One leucine sits in the middle of the binding site on this autophagy-related protein from flowering plants (Mesangiospermae). It lies on an exposed strand, offering a partner both its backbone for hydrogen bonding and its side chain for hydrophobic contact. The partner here is a 66-residue minibinder, followed through a ranked series of mutants.

Target sequence: MARSVFKHEHDLEKRRAEAARIREKYPDRIPVIVEKAERSDIPNIDKKKYLVPADLTVGQFVYVIRKRIKLSAEKAIFIFVDNVLPPTGAIMSTIYDEKKDEDGFLYVTYSGENTFG

Starting binder: QLSFDGADVLNEPLLREQIRVAKRMGIKTGEQLFNYLRDNMVFSWDDVEEFPRDRERILEAWDEEQ

Predicted complex (target, then binder):
């Protein structure tokens, strides 16, 4: 079961207001929550809330996550949105428009395995 | 190739490397570099509030780097 720690720690009204505020201030960026898959032994990320350029690809975002968790070059990392592995060439803003949460954030889970669940 | 991670401008050796790459890519001024980084990097919430304060430091580093 993939539960969001961010959703658990912050009520919907607060999350919605925060996402709306940041979208107004930075309309060319998408607000993203990045969290580790519960069962993965991959390193934890130090920050959860990110502003991502609209035209960034999934592959480019994976590179950023990899750097932030200091993952060894030989180890695999995968990201999931709605439990689905997006193509590395997909554009983050396109994913945001289709998959954003009701609170206005896009939720991204990372794992060392290419299957979710 | 320039980094997509905003944390790299907070680290002086990495910033100097980014400046050298930017000059090879044909970026002409520190201001152009600052604007590029602002527009094309991933920032955490904390980083996005701090990045504008780094403008003068980035411009100064640009002028120092050959």
């Amino acid at each position: 079961m993939a539960r969001s720690v961010f959703k658990h720690e912050h009520d919907l009204e607060k999350r919605r207001a925060e996402a709306a505020r940041i979208r107004e201030k930075y309309p060319d960026r998408i607000p993203v929550i990045v969290e580790k898959a519960e069962r993965s032994d991959i390193p934890n990320i130090d920050k959860k809330k990110y502003l991502v350029p609209a035209d960034l690809t999934v592959g480019q975002f994976v590179y950023v996550i990899r750097k932030r968790i200091k993952l060894s070059a030989e180890k695999a990392i995968f990201i999931f949105v709605d439990n689905v592995l997006p193509p590395t060439g997909a554009i983050m803003s396109t994913i945001y428009d289709e998959k954003k949460d009701e609170d206005g954030f896009l939720y991204v889970t990372y794992s060392g395995e290419n299957t979710f669940g | 190739q320039l980094s997509f991670d905003g944390a790299d401008v907070l680290n002086e050796p990495l910033l100097r490397e980014q400046i050298r790459v930017a000059k090879r890519m044909g970026i002409k001024t520190g201001e152009q570099l600052f604007n590029y980084l602002r527009d094309n990097m991933v920032f955490s919430w904390d980083d996005v509030e701090e990045f504008p304060r780094d403008r003068e430091r980035i411009l100064e580093a640009w002028d120092e780097e050959q």

Every structure and binding outcome here is a prediction, and none comes from an experiment.

At the start, binder residues Val42 to Trp45 run alongside the target strand that carries this leucine, Leu51. Binder Phe4 rests near a target helix, and acidic binder residues pair with the target's Lys25, Lys47, Lys67 and Arg68. Each mutant is built on, and compared with, the best design so far, called the working design.

Q: What does p.Val42Trp do in the binder loop beside the target strand?

A: The mutant underperforms in silico and is dropped. Valine nestles among the target's Tyr50, Val52, Phe61 and Val64, a hydrophobic pocket between strand and helix. With tryptophan, the binder has no reliably predicted placement, so its new contacts are unknown. The indole is plausibly too large for the pocket.

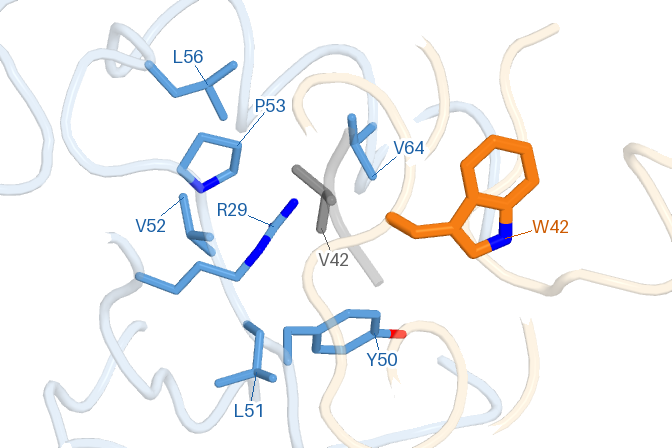
The p.Val42Trp mutant is laid onto the earlier pose, with the old side chain gray, the new one orange, and target residues including Tyr50, Val52 and Val64 blue. Each close-up shows one of several predicted models, with close polar atoms joined by dashes; only those that persist from model to model count as bonds in the text.

Q: How does p.Phe4Asp fare, near the binder's N-terminus?

A: By the model, it is less likely to bind, so Phe4 stays. The ring lies against target Leu56 and Gln60, whereas the aspartate mutant yields no trustworthy pose. A short, charged side chain is probably a poor cover for leucine's greasy surface.

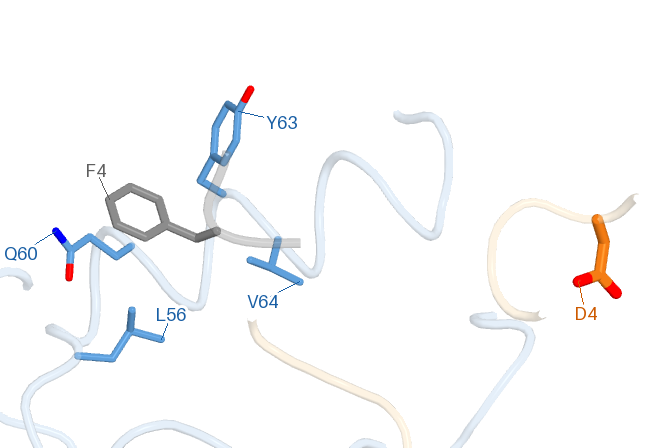
The p.Phe4Asp mutant is overlaid on the earlier pose beside target Leu56, Gln60, Tyr63 and Val64.

Q: What about p.Phe43Lys?

A: It underperforms by a wide margin in silico and is discarded. Binder Phe43 makes a backbone hydrogen bond with the backbone of target Leu51, and the lysine mutant cannot be placed with confidence. Lysine has the same backbone groups, so that bond alone does not explain the loss. The ring may help hold the binder's loop in shape.

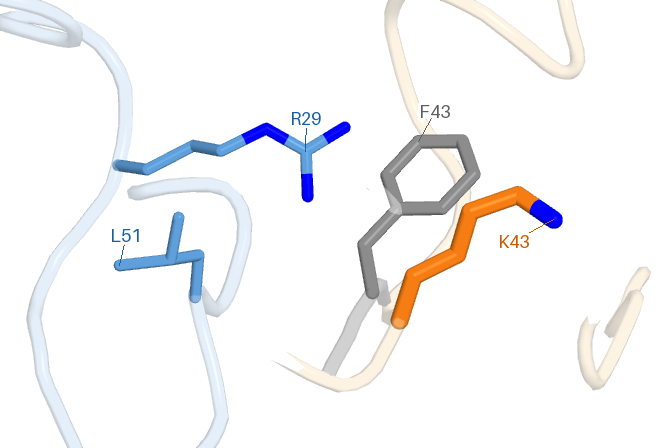
The p.Phe43Lys change is shown with target Arg29 and Leu51.

Q: What follows from p.Val48Met, in the binder's fourth helix?

A: This mutant outperforms the start in silico and becomes the working design. Valine touches target Tyr26 and Leu51, and methionine keeps those neighbors while also reaching Arg29. Its longer, flexible side chain probably covers this surface more fully. Nearby, binder Trp45 gains a hydrogen bond to the backbone of target Tyr50 and loses touch with Pro31.

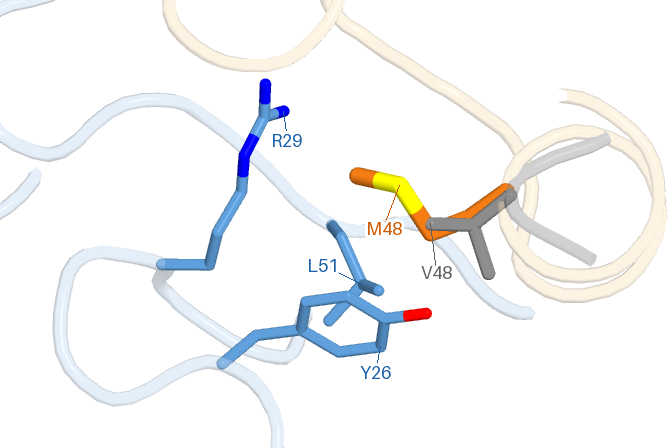
Target Tyr26, Arg29 and Leu51 appear around p.Val48Met.

Q: Does p.Ser44Asp alter the prediction?

A: The mutant is about as likely to bind, by the model, and Ser44 stays. Aspartate keeps serine's contacts with target Lys47 and Tyr50 and adds a salt bridge to Arg68, but binder Trp45 loses its hydrogen bond to Tyr50. These effects may cancel, or the added charge pair may be worth little in water.

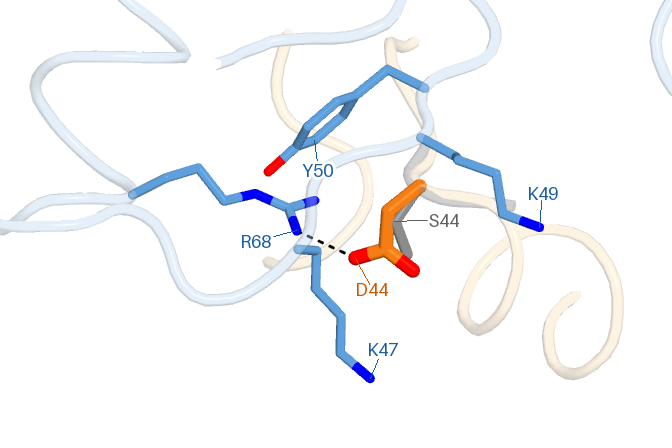
The p.Ser44Asp change is drawn with target Lys47, Lys49, Tyr50 and Arg68.

Q: What happens with p.Trp45Phe, at the start of the fourth helix?

A: The model rates it more likely to bind, and Phe45 is carried forward. Like tryptophan, it sits among target Glu18, Ile22, Lys49, Tyr50, Leu51 and Phe105, with its backbone bonded to that of Lys49. It gives up the hydrogen bond to Tyr50 and picks up Pro31. The smaller side chain may fit this largely hydrophobic pocket more comfortably.

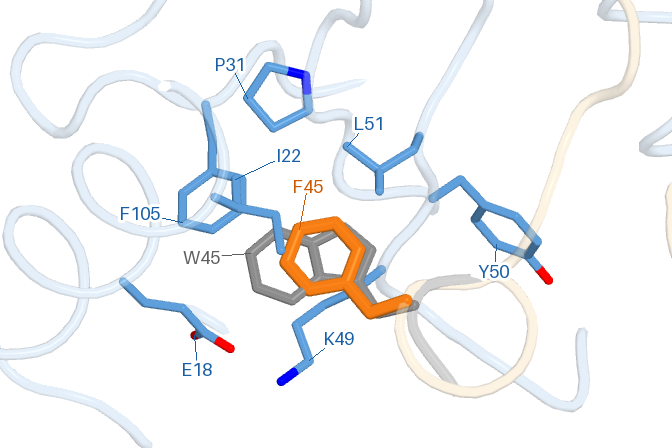
Target residues including Ile22, Pro31, Leu51 and Phe105 surround p.Trp45Phe.

Q: How does p.Phe4Tyr compare?

A: It comes out level in silico and is not kept. Tyrosine preserves the ring's contacts with target Leu56 and Gln60 and adds a hydrogen bond to Gln60. That bond may simply replace one made with water.

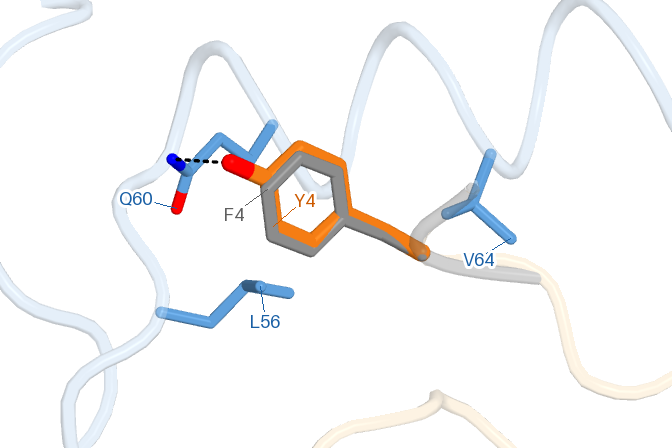
The p.Phe4Tyr change appears beside target Leu56, Gln60 and Val64.

Q: And p.Phe4Leu at the same position?

A: The modelled likelihood of binding hardly moves, so the working design stands. Leucine meets target Leu56 and Gln60 just as phenylalanine does. Taken with the aspartate and tyrosine mutants, this suggests that the position needs hydrophobic bulk, aromatic or not.

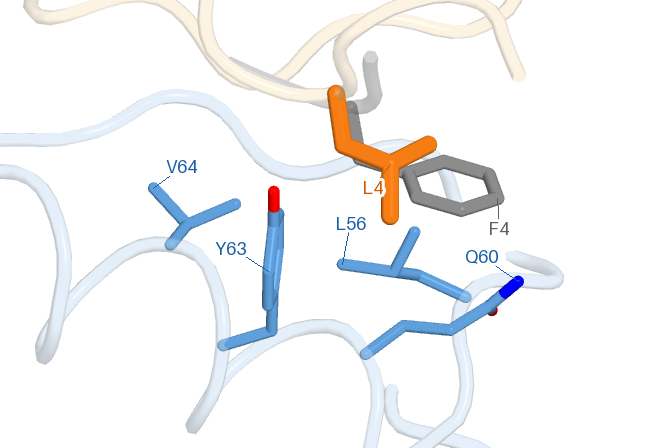
Target Leu56, Gln60, Tyr63 and Val64 are drawn around p.Phe4Leu.

Q: What does p.Gly6Ala do in the binder's first helix?

A: It performs about the same in silico, and glycine remains. Either residue only grazes target Arg68. Elsewhere, binder Phe43 gains contact with target Arg29, while binder Phe45 slips away from Pro31. Alanine generally suits helices better than glycine, but no benefit shows here.

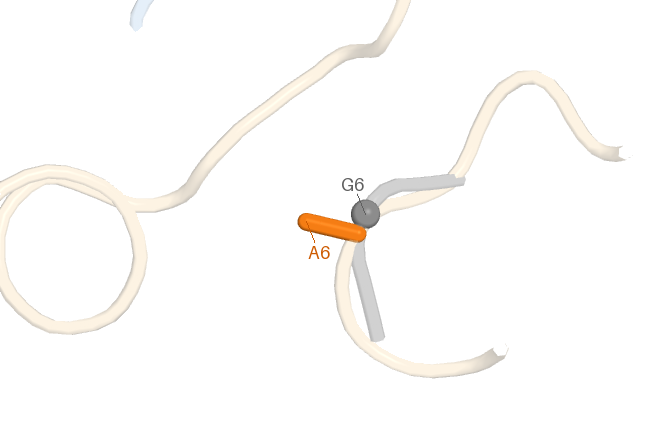
The p.Gly6Ala change is shown with no target residue near enough to draw.

Q: How does the pair p.Phe45Ser + p.Asp46Asn fare?

A: By the model, it is roughly as likely to bind, and neither change is adopted. Serine keeps the backbone hydrogen bond and contact with target Lys49 but abandons the rest of the pocket. Asparagine merely brushes target Lys47, where aspartate makes a salt bridge, and binder Asp47 loses its bridge to Arg68. The contacts do not explain why so much loss costs so little.

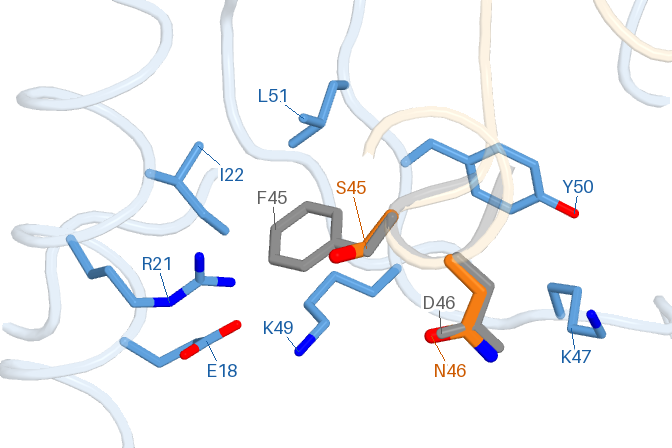
The p.Phe45Ser + p.Asp46Asn changes appear with target residues including Ile22, Lys47, Lys49 and Leu51.

Q: What comes of p.Pro52Leu, further along the fourth helix?

A: It outperforms the working design in silico and takes its place. Proline has no lasting contact with the target, leucine only skims target Tyr26, and binder Phe45 loses contact with Pro31. The interface therefore offers little explanation. One possibility is a steadier helix, since leucine supplies the backbone amide hydrogen that proline lacks.

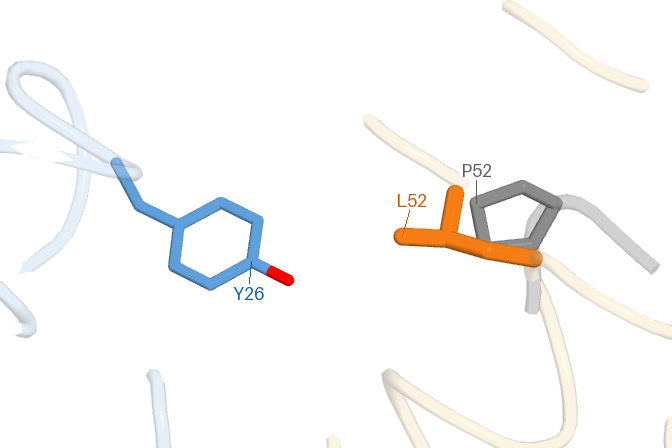
The p.Pro52Leu change is shown next to target Tyr26.

Q: What is the effect of p.Arg38Met + p.Phe43Leu?

A: The mutant is far less likely to bind, by the model, and is set aside. In the third helix, Met38 keeps arginine's backbone hydrogen bond to target Arg29 and adds contact with Tyr26. Leu43 still pairs with the backbone of target Leu51. Nothing in these contacts accounts for the drop. The earlier lysine mutant casts suspicion on losing Phe43, but either change could be responsible.

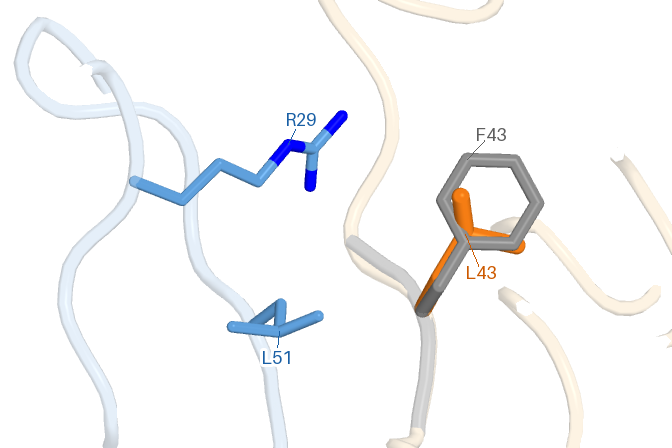
The p.Phe43Leu change is drawn with target Arg29 and Leu51.

Q: Where does p.Asp5Tyr + p.Asn40Gln land?

A: It roughly ties in silico, leaving the working design as it is. Binder Asp5 forms salt bridges with target Lys67 and Arg68, which tyrosine gives up while lying against Val64, Lys67 and Arg68. Position 40 stays at the fringe of target Arg29 and Pro53. Ring contact with the long basic side chains may make up for the lost charge pairing.

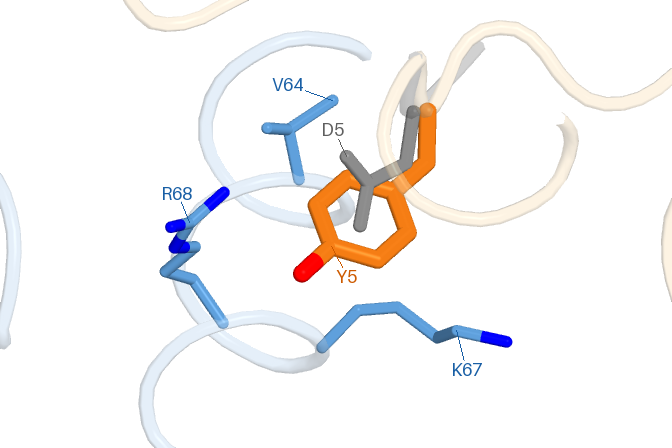
Target Val64, Lys67 and Arg68 are shown beside p.Asp5Tyr.

Q: What about p.Phe4Leu + p.Asp47Glu?

A: This mutant is more likely to bind, by the model, and both changes join the working design. Leu4 retains the contacts with target Leu56 and Gln60. Glu47 keeps the salt bridge to target Arg68, although it comes near the like charge of the target's own Asp46. Binder Asp5 also settles against target Lys67. Since p.Phe4Leu alone is neutral in an earlier background, glutamate's longer reach may contribute, but it is not tested alone.

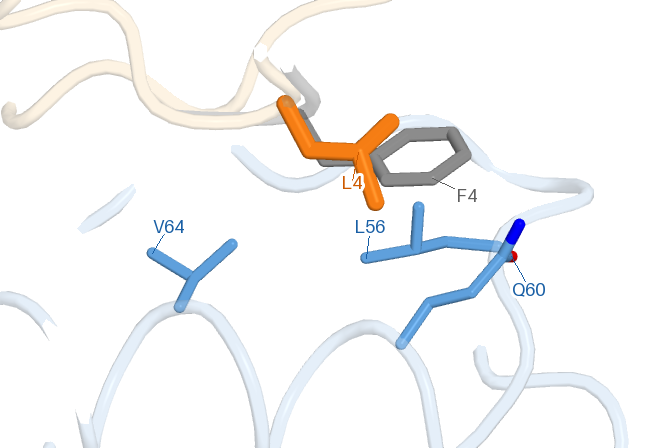
The p.Phe4Leu change appears with target Leu56, Gln60 and Val64.

Q: What happens with p.Arg38Thr + p.Val42Ala?

A: The model finds this mutant less likely to bind, so binder Arg38 and Val42 remain. Threonine preserves the backbone hydrogen bond to target Arg29. Where valine meets target Tyr50, Phe61 and Val64, alanine reaches only Val64. An underfilled pocket is a plausible cause, though the effects of the two changes cannot be separated.

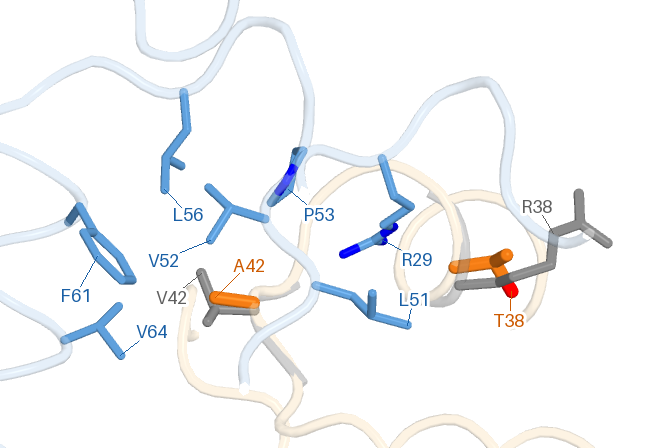
The p.Arg38Thr + p.Val42Ala changes are shown with target residues including Arg29, Val52, Phe61 and Val64.

Q: How does p.Phe45Ile perform?

A: The result in silico is essentially unchanged, and Phe45 stays. Isoleucine holds on to target Ile22, Lys49 and Leu51 and keeps the backbone bond to Lys49, but no longer reaches Glu18, Pro31, Tyr50 or Phe105. Binder Leu52 also parts from target Tyr26. As with serine, filling this pocket completely seems unnecessary in the predictions.

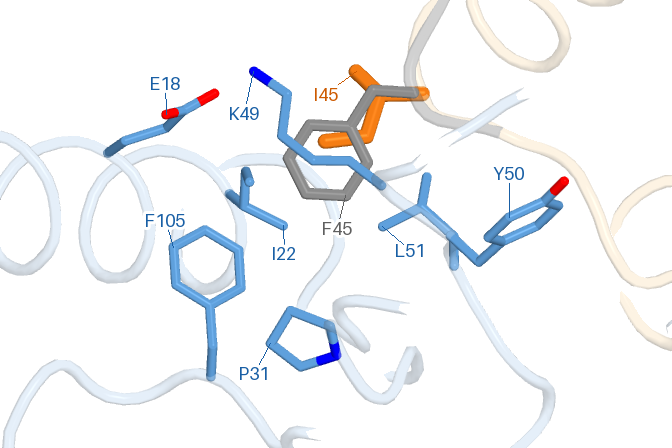
The p.Phe45Ile change is drawn among target residues including Ile22, Lys49, Leu51 and Phe105.

Q: What does p.Ser3Trp + p.Phe45Trp do?

A: It underperforms sharply in silico and is rejected. Binder Ser3 lightly touches target Lys67, whereas Trp3 finds no steady partner, and binder Asp5 loses both its close contact and its salt bridge with Lys67. Trp45 keeps the backbone bond and the pocket contacts except Pro31. Tryptophan already ranks below phenylalanine there, and the disturbance around Lys67 may add to the cost.

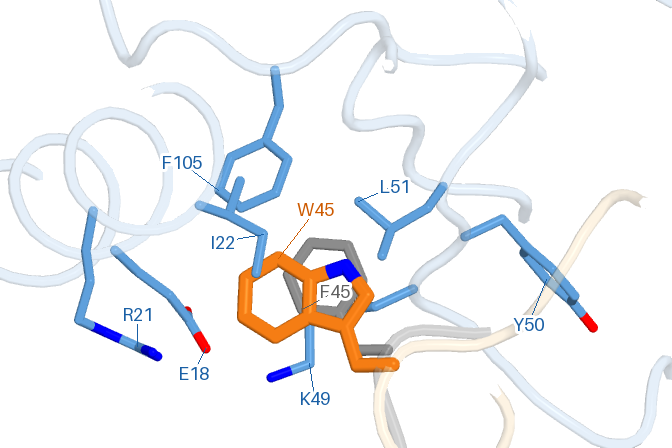
The p.Phe45Trp change appears among target residues including Ile22, Lys49, Leu51 and Phe105.

The best design of the series carries p.Phe4Leu + p.Trp45Phe + p.Asp47Glu + p.Val48Met + p.Pro52Leu. It far outperforms the start in silico, and its interface is predicted with confidence.

Final binder: QLSLDGADVLNEPLLREQIRVAKRMGIKTGEQLFNYLRDNMVFSFDEMEEFLRDRERILEAWDEEQ

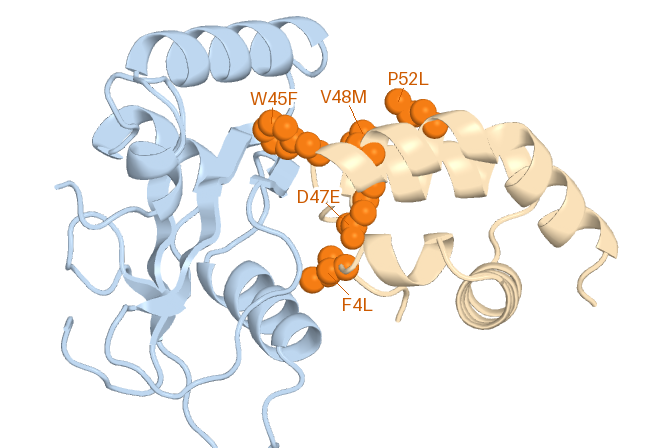
The whole final complex is shown with the target pale blue, the binder pale orange, and the side chains that differ from the start as orange spheres.

The predictions favor a binder that lies along the target strand, with binder positions 43 and 45 bonded to the backbones of target Leu51 and Lys49. Position 42 does best with a compact hydrophobic side chain such as valine, and position 43 with phenylalanine. At 45, phenylalanine ranks above tryptophan, and smaller residues are tolerated. Around this core, the model prefers hydrophobic bulk at binder position 4 against target Leu56, methionine at 48 across target Tyr26, Arg29 and Leu51, and leucine over proline at 52. Acidic residues at binder positions 5, 8, 46 and 47 complement the target's Lys47, Lys67 and Arg68, although several salt bridges come or go with little predicted effect.

The predictions argue against tryptophan at binder positions 42 and 45, aspartate at 4 and lysine at 43. Alanine at 42, leucine at 43, tryptophan at 3 and replacements for Arg38 also call for caution, though each appears only alongside another change.